Mutations in a nanobody designed against mgp4

The target is GTPase activating protein homolog 4 (mgp4) from Dictyostelium discoideum.

Target sequence: IPIEEIMFKQKSKFPNLDIPYILVLLVNLIKKLDNGMGMKTEGIFRIPGHTSEVNALKKLINEQGEYQFPPDLYSIHPIASLLKLWLREMPQPLIPNYVYDKSLECQSIEEFIVFFKFLPASNQKIITYLAGFLNELVQPDNVVTSKMNLDNVAMVFAPSFLRCDSQDMILANVDREKTLVKLIIEGYLKLS

Starting nanobody, numbered sequentially along the chain: EVQLVESGGGLVQPGGSLRLSCAASGFTFSDYAMGWFRQAPGQEREFVALISWSGGSTDYSDSAKGRFTISRDNAKNTVYLQMNSLKPEDTGVYFCAASRDYYLEGDLYDYWGQGTQVTVSS

Predicted structure:
């Protein structure tokens, strides 16, 4: 369902939360799992969660809503996979298709901000939240163990931020999509 | 031009084996996760197996577990599906697919081959 509808439905339970609760839930699970070492998991966001575990988590969330998962019952990889999947399943990508070509022309965060500020408010807040999380994820303290540096994270998250409508252009745009996501992660403080 | 070309399909008796191959060109193969999907006549395409970019992680559908093995050779830009103990229910067109990341659902894969027919029949 659209982001605006999600935000409307959750307002009675989470009046002070300005992004979808599911994102906060999954990010917090990642941070808390493995005795607080979840972000240091080798290959996080690149090693896929097993299909059966991802589907089980998706079903649990869909059936129980804001169910909080006990940290000791789930491995990190299915949670990480679900976060990316949830973003991919939205009706519109975080960076809407109408700015896709313009966004790929950006050479700096300042150029991105020019059109970012005209996106729907929910998109702006979600992008800022995720960029902050991903910036934390790629800090040296995490990368030394996870082996997931900025380049790696930008590559695997690009499909979660952007959606190329032209099959002919997907390969041509891979490096440009990665570059944009790197700019967003590195410059996230300027988004707010 | 991106191309994924499947081969190795054919007619086999129940209990037999086939090895499917998918040759990739036009992109950096080692940056892509690869999957195998199949489609029986009148059915939706279904997931069979996937393998991460390095080959370090694999996953299988319930019907494929224990009988099928996905592998890749990044030096040859090729992904394989070794299919053992074949059953009539395995009959269908088998497609390879490529994506920059791991996905369960076919709609999320970037590139698809044209498919190779596998028929398991007495």
């Amino acid at each position: 369902i659209p982001i605006e509808e999600i935000m409307f439905k959750q307002k009675s339970k989470f009046p002070n939360l300005d992004i979808p609760y599911i994102l906060v839930l999954l990010v917090n699970l990642i941070k808390k799992l493995d005795n607080g070492m979840g972000m240091k998991t080798e290959g996080i966001f690149r090693i896929p969660g097993h299909t059966s575990e991802v589907n089980a988590l998706k079903k649990l969330i869909n059936e129980q809503g804001e169910y909080q998962f006990p940290p000791d019952l789930y491995s990190i990889h299915p949670i990480a996979s679900l976060l990316k999947l949830w973003l991919r399943e939205m009706p519109q990508p975080l960076i809407p298709n109408y700015v896709y070509d313009k966004s790929l022309e950006c050479q700096s965060i300042e150029e991105f901000i020019v059109f970012f500020k005209f996106l729907p408010a929910s998109n702006q807040k979600i992008i800022t939240y995720l960029a902050g999380f991903l910036n934390e994820l790629v800090q040296p303290d995490n990368v030394v163990t996870s082996k997931m540096n900025l380049d790696n994270v930008a590559m695997v998250f690009a499909p979660s931020f952007l959606r190329c409508d032209s099959q002919d252009m997907i390969l041509a745009n891979v490096d440009r999509e990665k570059t944009l996501v790197k700019l967003i992660i590195e410059g996230y403080l300027k988004l707010s | 031009e991106v191309q994924l070309v499947e081969s190795g399909g054919g007619l086999v008796q129940p209990g037999g084996s086939l090895r499917l191959s998918c040759a990739a060109s036009g992109f950096t193969f080692s940056d892509y996760a690869m999957g195998w999907f199949r489609q029986a006549p009148g059915q939706e395409r279904e997931f069979v197996a996937l393998i991460s970019w390095s080959g370090g992680s694999t996953d299988y559908s319930d019907s494929a577990k224990g009988r099928f093995t996905i592998s890749r050779d990044n030096a040859k830009n090729t992904v394989y599906l070794q299919m053992n103990s074949l059953k009539p229910e395995d009959t269908g067109v088998y497609f390879c697919a490529a994506s920059r990341d791991y996905y369960l659902e076919g709609d999320l894969y970037d590139y698809w081959g044209q498919g190779t027919q596998v028929t398991v029949s007495s």

All structures and binding outcomes here come from computation rather than experiment.

Candidate 1. With G26→M + Y102→F, predicted binding comes out as poor as for the starting design. The mutations add a hydrophobic side chain to CDR1 and remove a hydroxyl from CDR3. Neither design settles into a reliable position on the target, so there are no contacts to compare, and the starting design is kept.

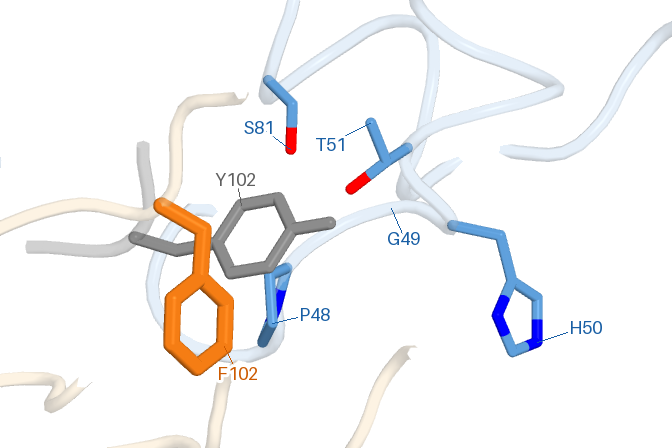
Binder mutation Y102→F, with the old side chain in gray, the new one in orange, and target P48, G49, H50, T51 and S81 in blue. Throughout, dashed lines are the polar contacts of just the one model drawn; the description keeps to bonds found in a majority of the models.

Candidate 2. Carrying S57→I + L104→N, the binder is predicted to bind as poorly as before. CDR2 trades a small polar residue for a branched hydrophobic one, while CDR3 trades a leucine for a polar amide. The nanobody's placement remains uncertain, and both mutations are dropped.

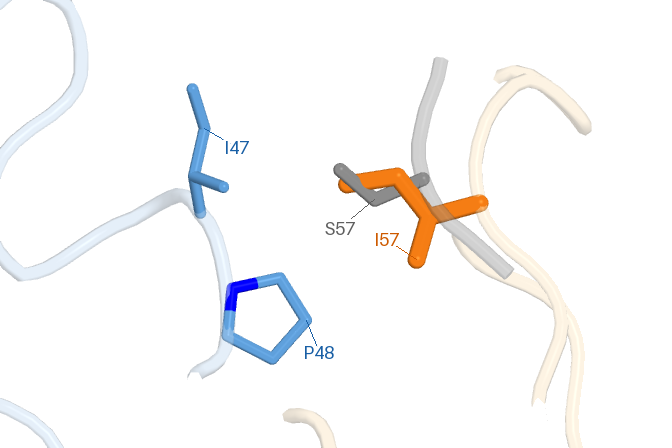
Binder mutation S57→I beside target I47 and P48.

Candidate 3. Computed against the starting design, L104→T + L108→F is strongly positive for binding. The nanobody now takes up a defined position, with T104 of CDR3 against target T51 and F108 against target R88 and E89. Threonine plausibly suits its small polar neighbour, and a phenyl ring can lie along the aliphatic stems of arginine and glutamate. Their separate contributions are unknown, and both carry forward in what becomes the best design so far.

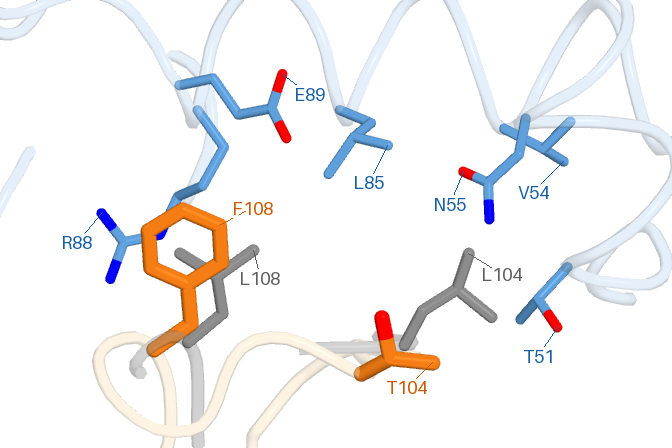
Binder mutations L104→T + L108→F among target T51, L85, R88 and E89.

Candidate 4. Calculations indicate that T28→R + L50→F + S52→T is roughly neutral toward complex formation. In CDR2, L50 only grazes target T51, whereas F50 rests on target P48. Binder residue 52 meets that proline as either serine or threonine, and residue 28 makes no lasting contact in either form. Binder Y102 gains a hydrogen bond to target S81, and binder Y111 reaches target L171. These gains may be offset as binder R100, Y102 and Y103 lose contact with target P159, T51 and L85, respectively. The mutations are not kept.

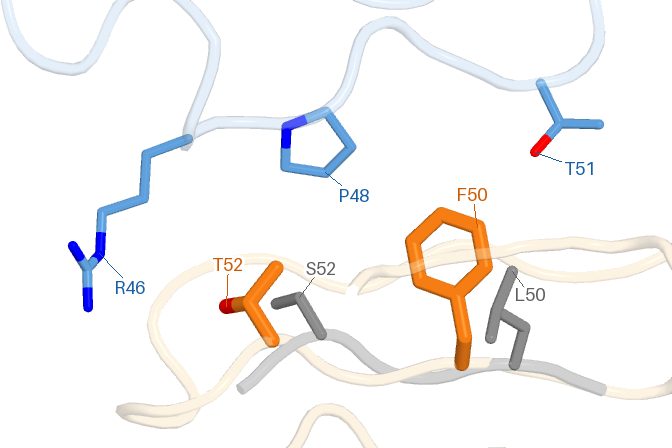
Binder mutations L50→F + S52→T near target R46, P48 and T51.

Candidate 5. If the binder takes on L50→F + S52→T + F108→Y, its engagement with the target is expected to be impaired. Binder F50 and T52 again meet target P48, and Y108 keeps the phenylalanine's contacts while adding a hydrogen bond to target E89. Binder R100 and Y102 again let go of target P159 and T51. The new hydrogen bond may not repay the cost of taking a hydroxyl out of water, though the loss cannot be pinned on F108→Y alone. Candidate 3 remains the best design so far.

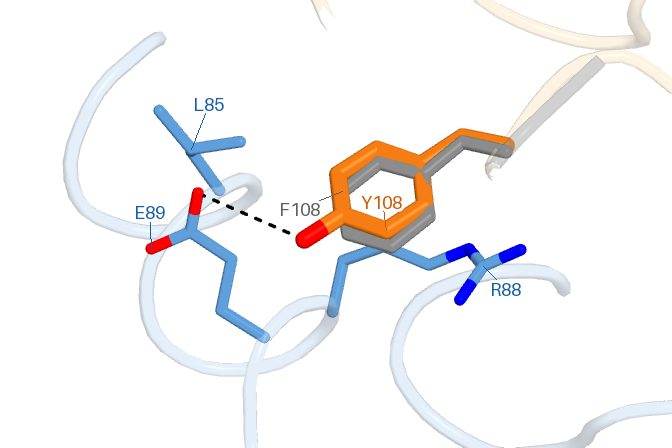
Binder mutation F108→Y beside target L85, R88 and E89.

Candidate 6. Following S52→T + S54→D + G55→S, predicted affinity decreases relative to the best design so far. Binder D54 forms a salt bridge with target R46 where serine had no stable partner, T52 stays on target P48, and residue 55 remains unengaged. Despite other new contacts, binder Y102 loses target T51 and binder Y103 loses target L85. A complementary charge pair is evidently not enough to carry this combination, which is discarded.

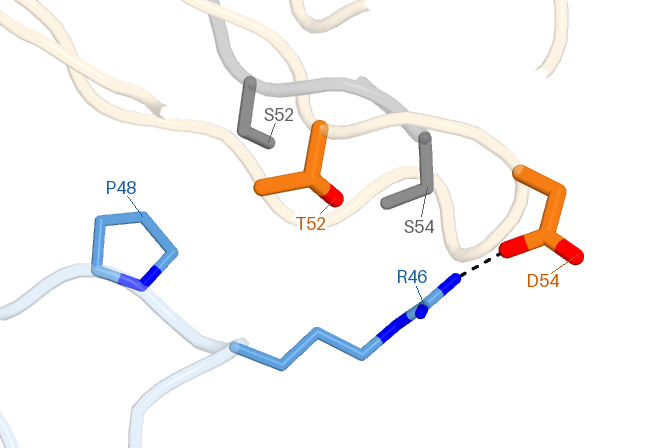
Binder mutations S52→T + S54→D with target R46 and P48.

Candidate 7. With Y32→F, predicted binding comes out much weaker than for the best design so far. In CDR1, Y32 only brushes target L171, while F32 sits against it and binder Y111 joins in. These added contacts do not explain the loss. Because the mutation removes only a hydroxyl, that group may matter in some other way, perhaps for loop shape or solvation. Y32 stays.

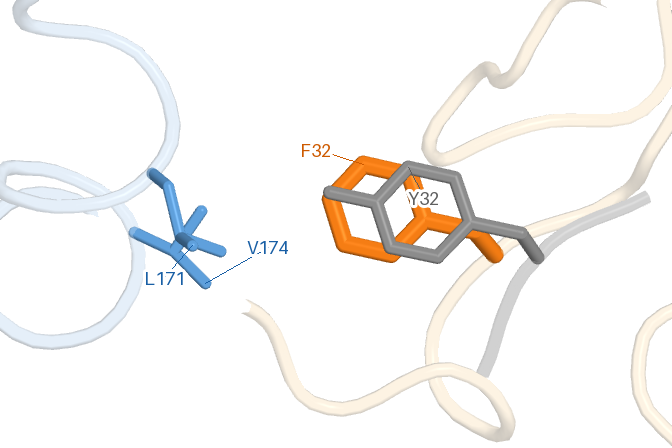
Binder mutation Y32→F near target L171 and V174.

Candidate 8. Carrying Y32→W + L50→F + S52→T + Y103→W, the binder is predicted to bind slightly more readily. Binder W32 lies against target L171, which tyrosine hardly reached, and F50 and T52 meet target P48. In CDR3, W103 adds target K84 to the tyrosine's contacts with L85 and R88. Binder W53 gains target V156, and binder Y102 exchanges target T51 for I47 and a hydrogen bond to S81. Larger rings may cover the nonpolar surface more fully, but no single mutation can be credited. All four carry forward in the new best design so far.

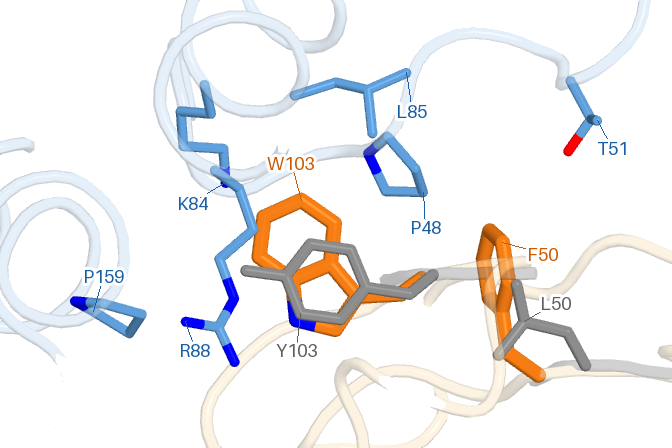
Binder mutations L50→F + Y103→W among target P48, K84, L85 and R88.

Candidate 9. Computed against the best design so far, S57→E is essentially flat for binding. In CDR2, serine touches target P48, and the longer glutamate also reaches target I47 but forms no salt bridge. Binder W53 loses target V156 and binder Y102 loses its hydrogen bond to target S81, which may cancel any benefit. S57 is retained.

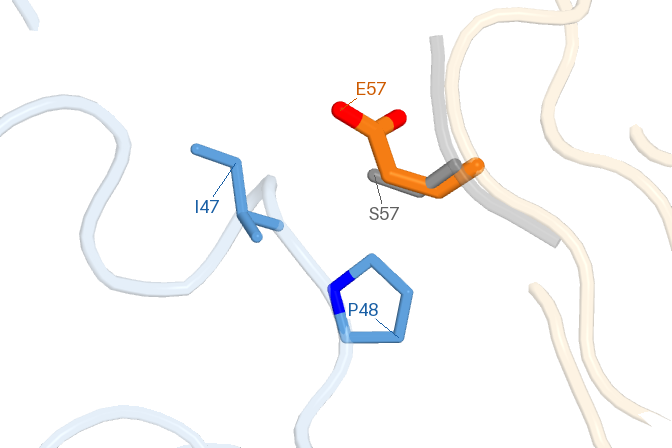
Binder mutation S57→E beside target I47 and P48.

Candidate 10. Calculations indicate that W32→Y + F50→L + W103→Y strongly disfavors complex formation. Binder Y32 only skims target L171 and V174, L50 scarcely reaches target P48, and Y103 keeps target R88 but gives up K84 and L85. New contacts elsewhere, including binder D59 with target H50, do not make up the difference. Looser packing is a plausible cause. The resulting sequence is candidate 3 plus S52→T, which suggests that this threonine is unhelpful by itself. Candidate 8 remains the best design so far.

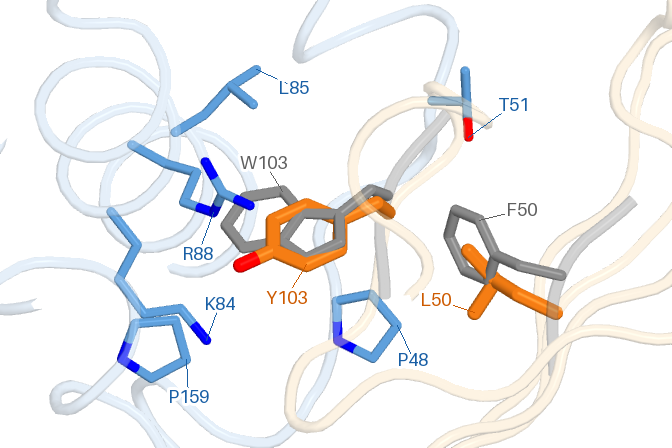
Binder mutations F50→L + W103→Y among target P48, K84, L85 and R88.

Candidate 11. If the binder takes on W32→Y + S54→D + G55→S, its engagement with the target is predicted to weaken. Binder residue 32 still contacts target L171, D54 gains the salt bridge with target R46, and residue 55 has no steady partner before or after. The contacts offer no clear explanation, although the smaller ring or the loss of glycine's backbone freedom could contribute. None of the mutations is kept.

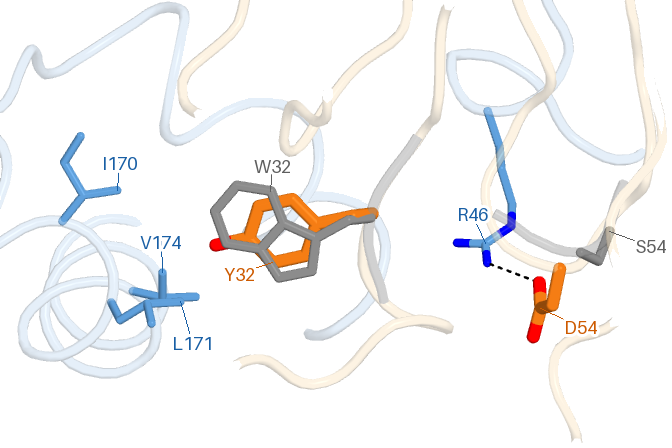
Binder mutations W32→Y + S54→D with target R46, I170, L171 and V174.

Candidate 12. Following S54→D + W103→Y, predicted affinity increases relative to the best design so far. Binder D54 replaces an unengaged serine and pairs with target R46, while Y103 holds target R88 and releases K84 and L85. The salt bridge may outweigh the lost packing, or tyrosine may simply fit as well as tryptophan. Unlike the earlier candidates with D54, this one has both W32 and G55. It becomes the best design so far.

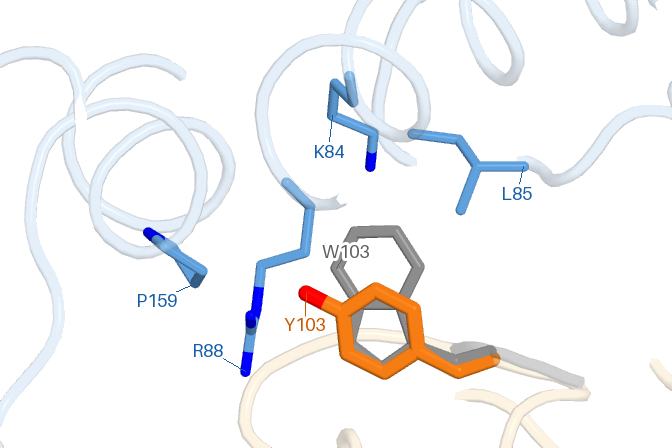
Binder mutation W103→Y near target K84, L85, R88 and P159.

Candidate 13. With W32→Y + D54→S + D107→E, modelled binding comes out much weaker than for the best design so far. Binder Y32 stays on target L171, but S54 makes only glancing contact with target R46 in place of the salt bridge. In CDR3, residue 107 engages the target as neither aspartate nor glutamate, while binder E105 moves close to the like charge of target E89. Lost attraction and added repulsion could both contribute, and the mutations are rejected.

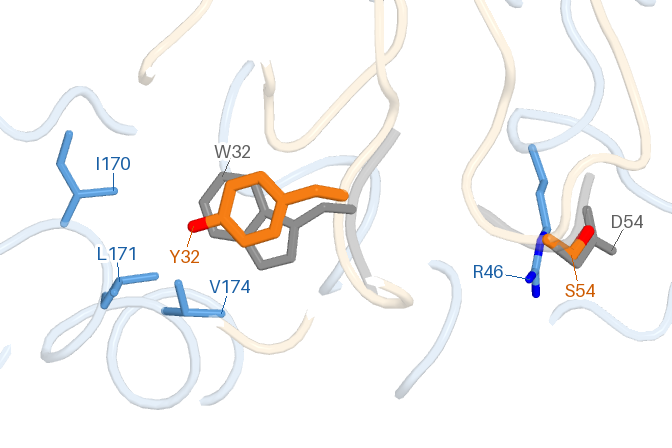
Binder mutations W32→Y + D54→S with target R46, I170, L171 and V174.

Candidate 14. Carrying W32→Y + D54→S, the binder is predicted to bind far less readily. The salt bridge to target R46 disappears, and a smaller ring meets target L171. A large loss therefore needs neither D107→E nor the repulsion seen in candidate 13. Binder W32 and D54 appear valuable together, though their shares are unresolved, and both are retained.

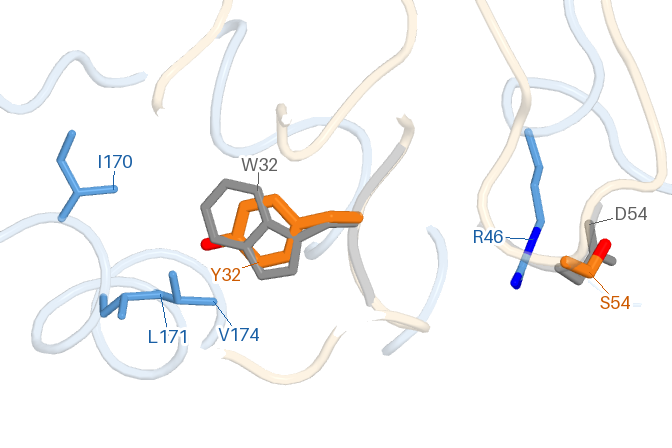
Binder mutations W32→Y + D54→S near target R46, I170, L171 and V174.

Candidate 15. Computed against the best design so far, Y102→W + T104→H is strongly negative for binding. Binder Y102 lies against target I47 and P48 and hydrogen-bonds to target S81 and K84. W102 touches P48 and S81 but forms neither bond. Binder H104 keeps the threonine's contact with target T51. Elsewhere, the binder gains packing at target I170 and L85 and loses it at V156. The missing hydroxyl is a plausible cause, although the bulkier histidine may share responsibility. Neither mutation is kept.

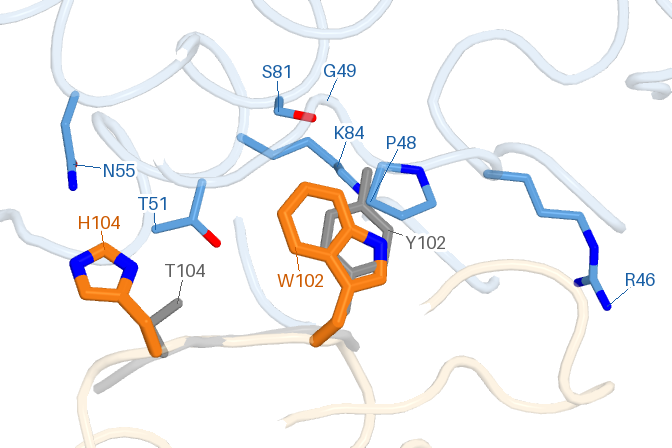
Binder mutations Y102→W + T104→H among target P48, T51, S81 and K84.

The best design overall is candidate 12, which differs from the start by Y32→W + L50→F + S52→T + S54→D + L104→T + L108→F. Its interface is modelled with confidence, and its predicted binding is far stronger than that of the starting nanobody.

Final sequence: EVQLVESGGGLVQPGGSLRLSCAASGFTFSDWAMGWFRQAPGQEREFVAFITWDGGSTDYSDSAKGRFTISRDNAKNTVYLQMNSLKPEDTGVYFCAASRDYYTEGDFYDYWGQGTQVTVSS

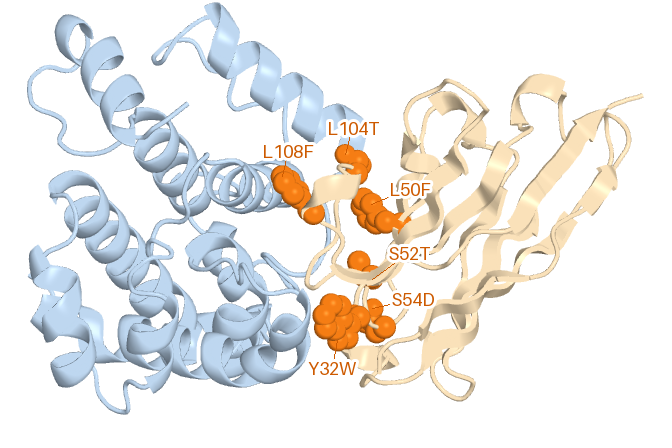
The whole final complex, with the target in pale blue, the binder in pale orange and the side chains that differ from the start as orange spheres.

Against this target, the predictions favor a CDR3 with a small threonine at 104 against target T51 and a phenylalanine at 108 along target R88 and E89, the pair that first yields a defined complex. They also favor tyrosine at 102, whose ring and hydroxyl suit the mixed surface of target I47, P48, S81 and K84. Tyrosine suffices at 103. Binder R100 and D101 form salt bridges with target E177 and K84, respectively, although neither is varied.

In the other loops, the predictions favor a combination of tryptophan at 32 on target L171, phenylalanine at 50 alongside T52 on target P48, and aspartate at 54 facing target R46, with glycine kept at 55. They argue most directly against phenylalanine at binder position 32. Binder S55, Y108 and the pair W102 + H104 also warrant caution, though they appear only in combinations. An added contact, hydrogen bond or salt bridge does not by itself ensure stronger predicted binding.